The surface we are looking at is a largely helical patch on the MTTase N-terminal domain of RimO, the ribosomal protein uS12 methylthiotransferase of Chlamydia pneumoniae. Acidic side chains run along it, interspersed with aromatic and aliphatic ones. The binder covering it was a nanobody of 122 residues. Every structure and outcome here came from a model's prediction, and none from an experiment.

The target: NKIHFISLGCSRNLVDSEVMLGILLKAGYESTNEIEDADYLILNTCAFLKSARDEAKDYLDHLIDVKKENAKIIVTGCMTSNHKDELKPWMSHIHYLLGSGDVENILSAIESRES

The starting nanobody: QVQLVETGGGLVQPGGSLRLSCTASGYTERPPKDNWVRQAPGKGLEWLSGIYRVTGYKYYVDSVKGRFTISRDNAKNTLYLQMNSLQPDDTAVYFCARRAIPPSTYRLVDYWGQGTQVTVSS

Backbone model:
Amino acid sequence: NKIHFISLGCSRNLVDSEVMLGILLKAGYESTNEIEDADYLILNTCAFLKSARDEAKDYLDHLIDVKKENAKIIVTGCMTSNHKDELKPWMSHIHYLLGSGDVENILSAIESRES
Amino acid sequence: QVQLVETGGGLVQPGGSLRLSCTASGYTERPPKDNWVRQAPGKGLEWLSGIYRVTGYKYYVDSVKGRFTISRDNAKNTLYLQMNSLQPDDTAVYFCARRAIPPSTYRLVDYWGQGTQVTVSS
């Protein structure tokens, strides 16, 4: 079970990604640097500016295109809290939306059976 | 490398229609995210519309919704913008832009055409 993080925006999102990575590594998941190798892809979004929200959508569309067939995408960060409706065109490809304040719940998000 | 060429610009009267085309060379399949962008005289770039590769989702800025339609013909590697009900303030140079994210980086890369002039005047 391999994971890969894509952290967009500010250094705060990077810190949150490092916390979530630590939780998953402690639970026995492995990190990979290759999108095509990952079983779980975590996209940590920034929503402060429209350009940041557009960047998140661009990356999401790209991940869906290049990921392994059964790899699961988790979207987290500010966009899940305030701009969730902008993700609607991609929603069928997202395994779980994890709130920006819910970094401790990343393991539960990965183990969820929602799509 | 990728080369984008816009055609279809010209002079049109208010209320008229034009169809812009953007043909890419260097690609034959799986076009990336494609966009139309315009620059009116003395103004900055305005990103008008885009179409996403995987979902086919289309977006438009409010000023052109209902009047402009983006579409793509993958077989011809061509992006289109159908512009109806044109007004004088639609006068601008119109560019196509391809936005890609290389697999080995997180950086957006834009490839630009040279633009085509659209003038709406009576």

Numbering is sequential along each chain, with no antibody scheme. At the start, the binder's CDR2 lay across the target helix from K57 to D65 and reached target P89 and W90. CDR1 met target D58 and D65, while CDR3 covered target E55, D58, Y59 and H62. All mutations were in the binder, and each mutant was made from, and compared with, the best design so far, which we will call the incumbent.

## Mutant 1: P32V+R53K

With P32V+R53K, predicted affinity increased. In CDR1, proline had made no lasting contact, whereas valine rested against target D58 and H62. In CDR2, lysine kept arginine's salt bridge to target D65, though the backbone hydrogen bond to D61 went. Nearby, binder R30 switched its salt bridge from target D65 to E36, and binder T55 gained a hydrogen bond to target D61. The valine's packing may have helped, but neither mutation was tested alone. Both were carried forward.

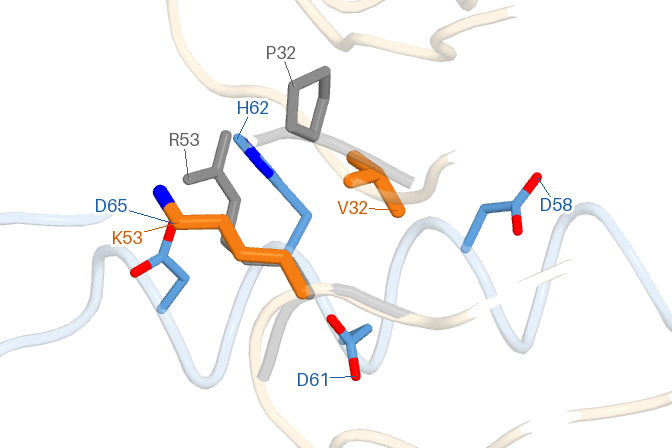
P32V+R53K beside target D58, D61, H62 and D65, with old side chains gray, new ones orange and target residues blue. Only one of the repeated predictions is pictured each time, with dashes for its possible hydrogen bonds; a bond that most other predictions lack is treated as absent in the text.

## Mutant 2: R30S

The modelled interface improved with R30S in CDR1, making this the incumbent. Arginine had paired with target E36 and lain against H62 and V66; serine only grazed H62. Those losses do not explain the gain, although a long, flexible side chain may have been costly to hold there.

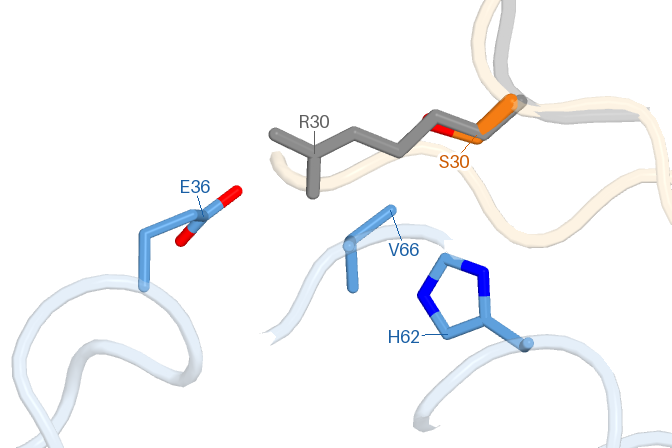
R30S with target E36, H62 and V66.

## Mutant 3: K53Y

K53Y, in CDR2, was expected to give a weaker binder and was set aside. Lysine had lain along target D65 and formed a salt bridge with it, while tyrosine merely brushed D61. Binder V32 also lost touch with target H62. A neutral ring was probably a poor substitute for a positive charge beside an aspartate.

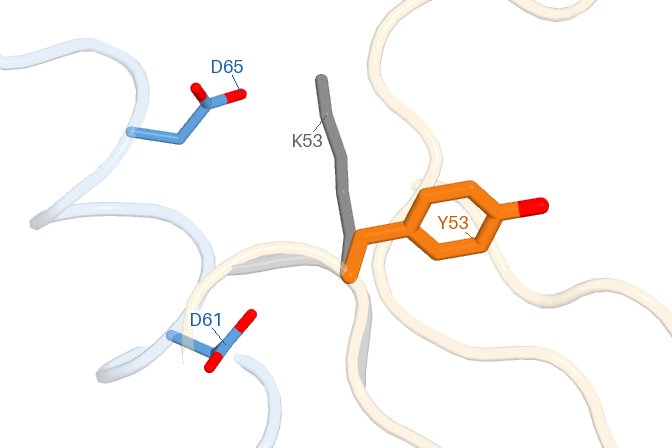
K53Y near target D61 and D65.

## Mutant 4: Y106T

Y106T, in CDR3, left predicted affinity about the same, so the incumbent stayed. Tyrosine had leaned on target I35 and hydrogen-bonded to its backbone. Threonine gave that up but kept the bond from its own backbone to target Y59, suggesting that the ring contributed little overall.

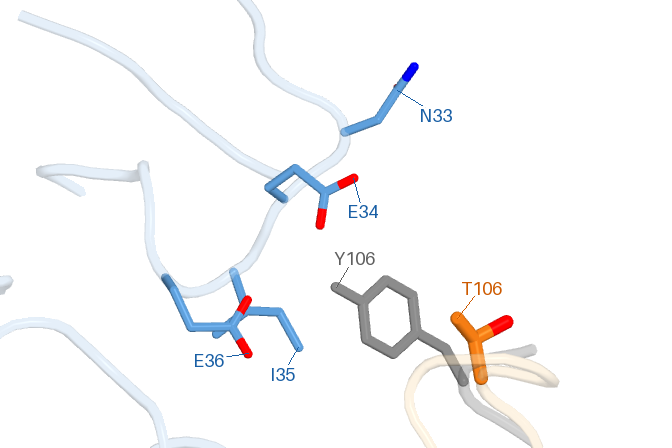
Y106T alongside target N33, E34, I35 and E36.

## Mutant 5: T55E+Y106H

Under T55E+Y106H the modelled interface deteriorated, and neither mutation was kept. In CDR2, glutamate touched target P89 and W90 and hydrogen-bonded to H93, but lost threonine's bonds to D61. Histidine at 106 kept tyrosine's contacts except the bond to target I35. Since that bond had just seemed dispensable, an acid placed near target D61 was the likelier cause.

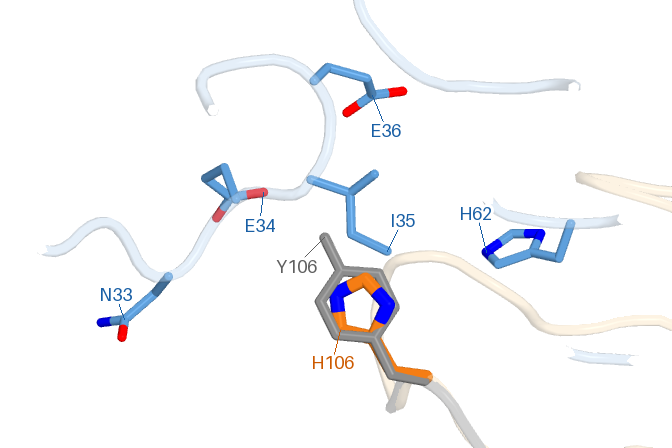
Y106H with target N33 to E36 and H62.

## Mutant 6: R107S+L108D

Predicted affinity decreased for the CDR3 pair R107S+L108D, and the incumbent held. Serine lost only arginine's glancing contact with target Y59. At 108, a leucine resting on Y59 became an aspartate close to target D58. Trading nonpolar contact for repulsion between acids plausibly did the harm, though the mutations were not separated.

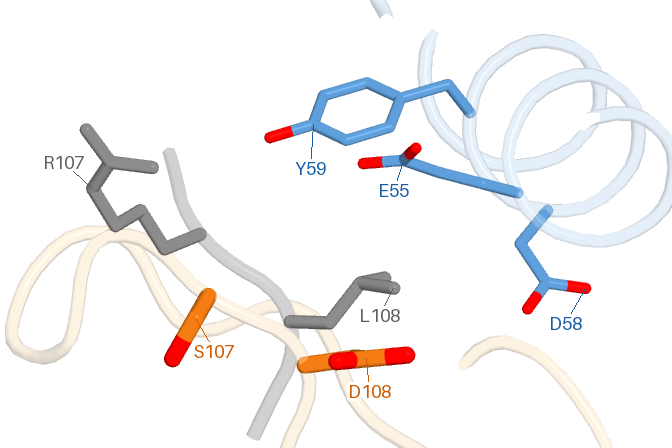
R107S+L108D near target E55, D58 and Y59.

## Mutant 7: V32L

V32L was expected to make a much weaker binder and was dropped. Valine had fitted against target D58 and H62; with leucine in this CDR1 position, the nanobody could not be placed reliably. Leucine is just one carbon larger but branches farther from the backbone, so the space here may have been too tight for it.

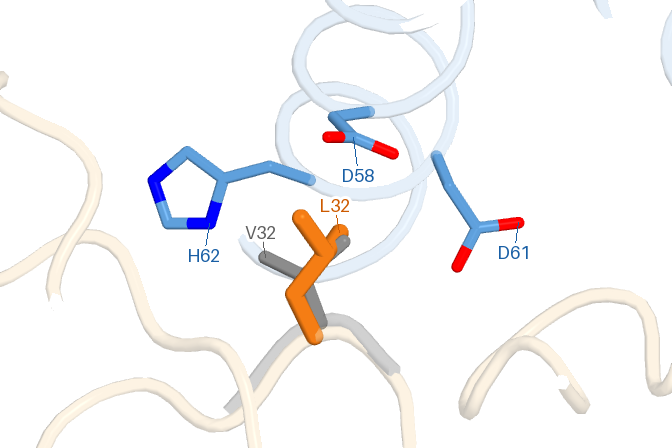
V32L with target D58, D61 and H62.

## Mutant 8: R99E

R99E, in CDR3, decreased predicted affinity sharply, so arginine stayed. It had formed a salt bridge with target D58, and the glutamate mutant yielded no trustworthy model of the complex. Reversing the charge presumably turned attraction into repulsion.

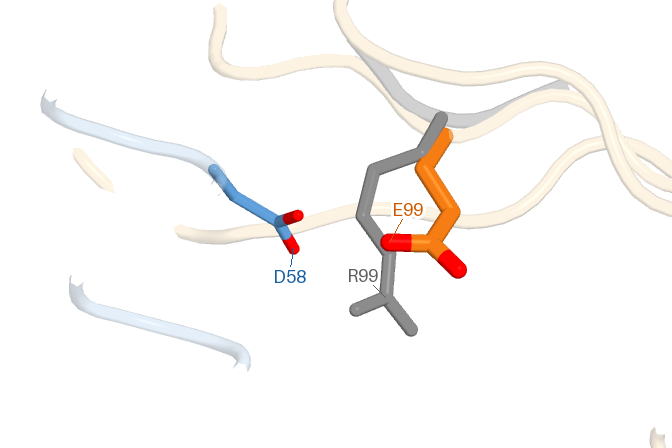
R99E and target D58.

## Mutant 9: T55A+P103R

T55A+P103R was expected to be a stronger binder and became the incumbent. In CDR2, alanine gave up threonine's side-chain hydrogen bond to target D61 while keeping the backbone bond and the contact with W90. In CDR3, where proline had no regular partner, arginine formed a salt bridge with target E36. Binder Y57 meanwhile came away from target W90. The added charge suited an acidic surface, but either mutation could have supplied the gain.

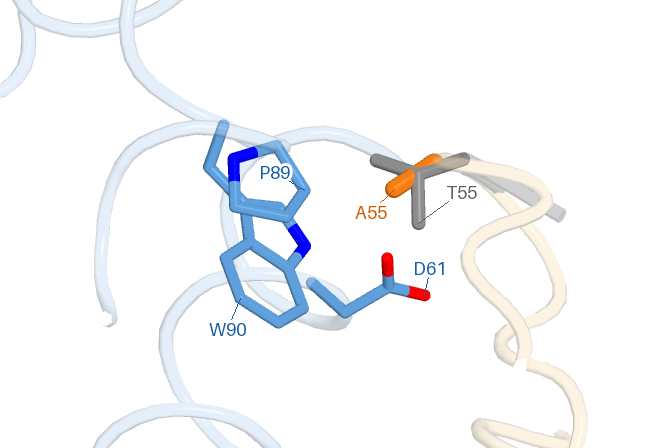
T55A beside target D61, P89 and W90.

## Mutant 10: Y57I+R103T

Predicted affinity was essentially unchanged by Y57I+R103T, and the incumbent remained. In CDR2, isoleucine kept tyrosine's contact with target P89 and added W90. Threonine at 103 scarcely reached target E36, losing the salt bridge, and binder K33 lost its own to target D58. Either the extra packing offset these losses, or none of these contacts counted for much.

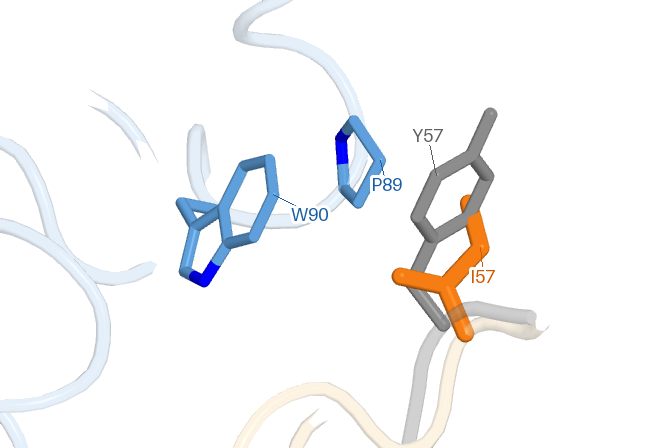
Y57I with target P89 and W90.

## Mutant 11: Y57S+Y106G

Y57S+Y106G improved the modelled interface, and both mutations were carried forward. Serine still touched target P89. Glycine retained the backbone hydrogen bond to target Y59 while shedding tyrosine's contacts with I35 and E36, and binder K33 lost its salt bridge to target D58. The contacts offered no explanation for the gain, but they suggested that neither ring was needed.

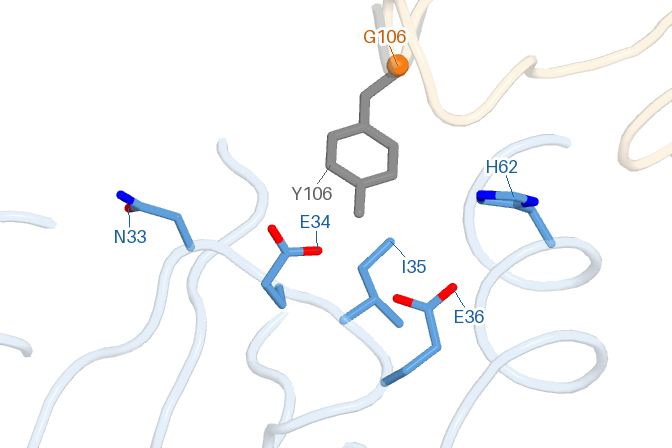
Y106G alongside target N33 to E36 and H62.

## Mutant 12: R99E

When R99E was made in this newer incumbent, the modelled interface deteriorated badly, and it was again discarded. This time glutamate could be seen close to target D58, where arginine had made its salt bridge, supporting the idea of charge repulsion. Binder A55 also slipped off target P89.

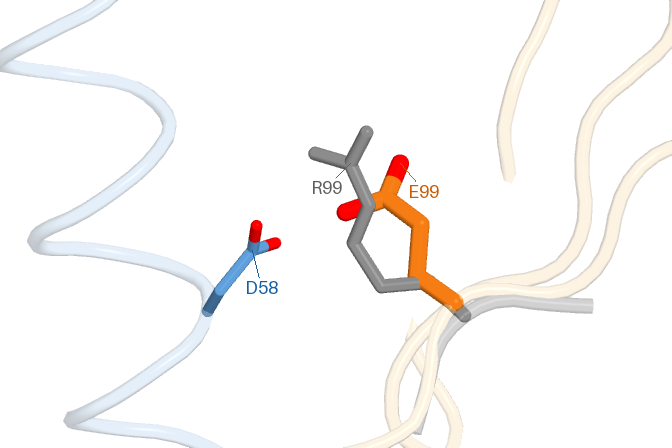
R99E next to target D58.

## Mutant 13: Y52E+L108N

Y52E+L108N brought a large decrease in predicted affinity and was not kept. The CDR2 tyrosine had nestled among target K57, D58, D61 and W90 and hydrogen-bonded to D58, while the CDR3 leucine had covered D58 and Y59. No dependable binding arrangement emerged for the mutant. Removing both packing surfaces while adding an acid among acids was probably too much, though the blame could not be divided.

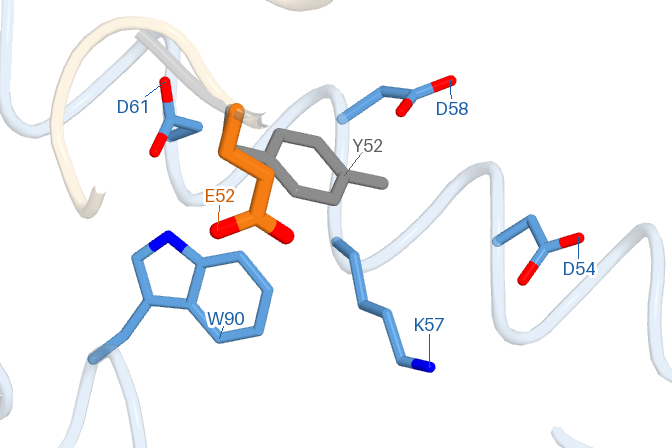
Y52E, with the mutant laid onto the earlier design's pose, among target D54, K57, D58, D61 and W90.

## Mutant 14: A55V+I101Y

The modelled interface deteriorated severely with A55V+I101Y, leaving the incumbent in place. Alanine in CDR2 had contacted target D61, P89 and W90, and isoleucine in CDR3 had sat against Y59 and H62. Neither larger replacement held a lasting contact. The nanobody shifted, and binder G106 lost its bond to target Y59, as though the added bulk had pushed it out of position.

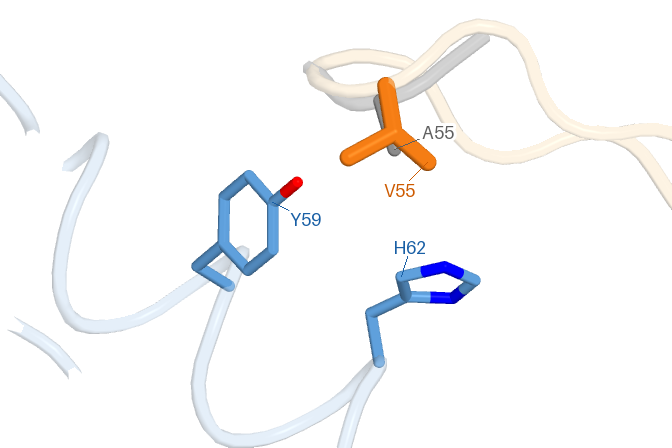
A55V, with the old binder laid onto the new pose and target Y59 and H62 drawn.

## Mutant 15: I101Y

On its own, I101Y was expected to give a weaker binder, so isoleucine stayed. Tyrosine still met target Y59 and H62 and even hydrogen-bonded to Y59, but the backbone bond from binder G106 to that residue disappeared, apparently a poor exchange. The setback was smaller than with the previous pair, implying that A55V had added harm there.

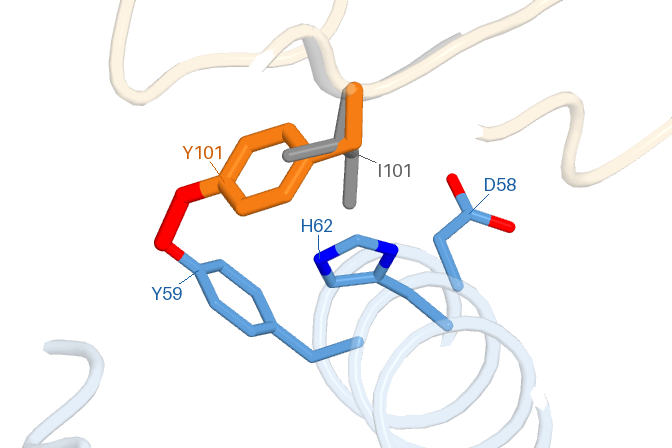
I101Y beside target D58, Y59 and H62.

## Mutant 16: K33L+Y52F

For K33L+Y52F, predicted affinity decreased steeply, and the pair was rejected. The CDR1 lysine had only skimmed target D58, whereas binder Y52 had hydrogen-bonded to it and touched target K57, D61 and W90. The mutant's position on the target was uncertain. Phenylalanine lacks the hydroxyl for that bond, which may explain the result, but losing a positive charge near D58 could also have mattered.

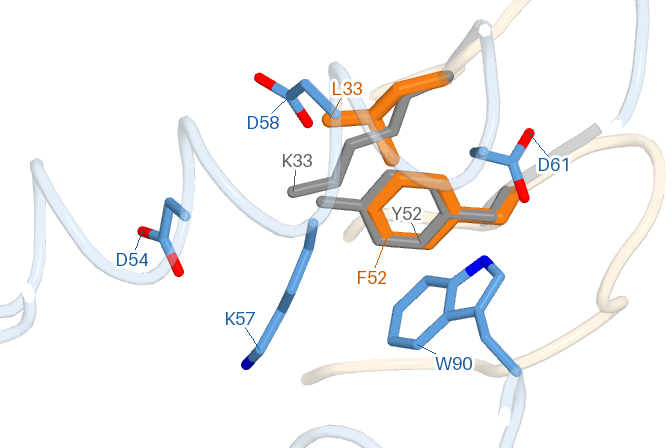
K33L+Y52F, with the mutant laid onto the earlier design's pose, near target D54, K57, D58, D61 and W90.

## Mutant 17: V54G+A55T

The CDR2 mutant V54G+A55T was expected to be a far weaker binder and went no further. Glycine kept the backbone bond to target D61 but lost valine's packing against D61, I64 and D65. Threonine left target P89 and W90 for I64 and an added bond to D61. Binder S57 lost target P89, and binder L108 moved from target D58 to E55. Earlier incumbents had carried threonine at 55, so suspicion fell mainly on the missing valine, without proof.

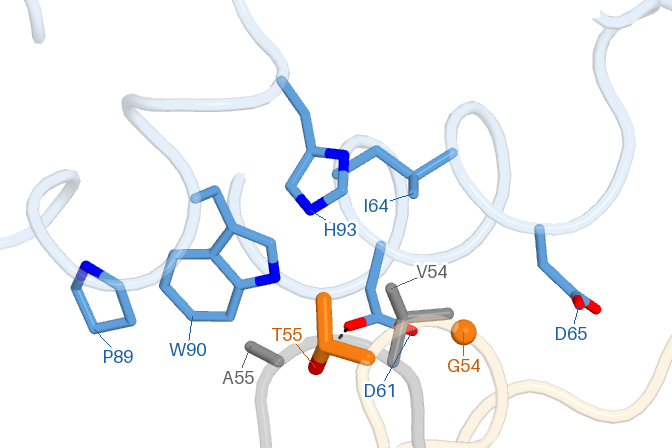
V54G+A55T with target D61, I64, D65, P89, W90 and H93.

## Mutant 18: R103E

With R103E in CDR3, the modelled interface deteriorated greatly, and the incumbent stood. Arginine's salt bridge to target E36 vanished, glutamate found no stable partner, and the nanobody sat differently. Neutral proline and threonine had both been tolerated here, so repulsion from E36 seemed a likelier cause than the lost bridge alone.

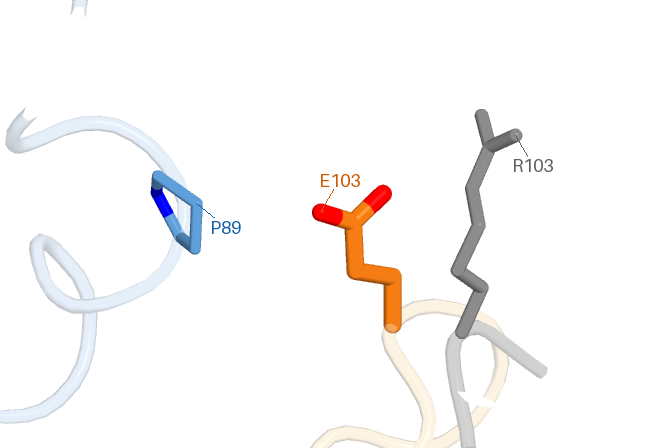
R103E, with the old binder laid onto the new pose and target P89 drawn.

## What the predictions favored

The best design was mutant 11, carrying R30S+P32V+R53K+T55A+Y57S+P103R+Y106G. Its interface was modelled with confidence, and it was expected to be a far stronger binder than the start.

Its sequence: QVQLVETGGGLVQPGGSLRLSCTASGYTESPVKDNWVRQAPGKGLEWLSGIYKVAGSKYYVDSVKGRFTISRDNAKNTLYLQMNSLQPDDTAVYFCARRAIPRSTGRLVDYWGQGTQVTVSS

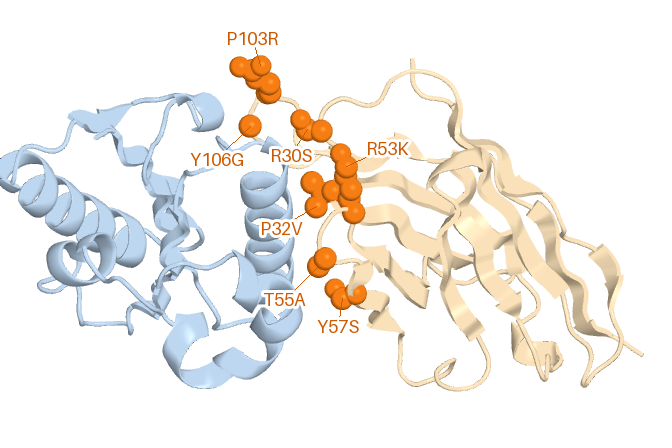
The whole final complex, with the target pale blue, the binder pale orange and side chains that differ from the start as orange spheres.

So what did this target want? The predictions favored positive charges facing its acids: binder R99 at target D58, K53 at target D65 and, less certainly, R103 at target E36. They favored a tyrosine at binder position 52, lying among target K57, D58, D61 and W90 with a hydrogen bond to D58.

Around it, they preferred aliphatic side chains of fitting size. Binder V32 met target D58 and H62, V54 met target D61, I64 and D65, I101 met target Y59 and H62, and L108 met target D58 and Y59. Backbone hydrogen bonds tied binder positions 54 and 55 to target D61, and 106 to target Y59. Small residues sufficed at binder positions 30, 55, 57 and 106.

The predictions disfavored extra bulk at binder positions 32 and 101, a tyrosine at 53 and, probably, removing the side chain at 54. Above all, they argued against bringing acids to this acidic surface: every mutant that introduced one, at 52, 55, 99, 103 or 108, alone or in a pair, had lower predicted affinity.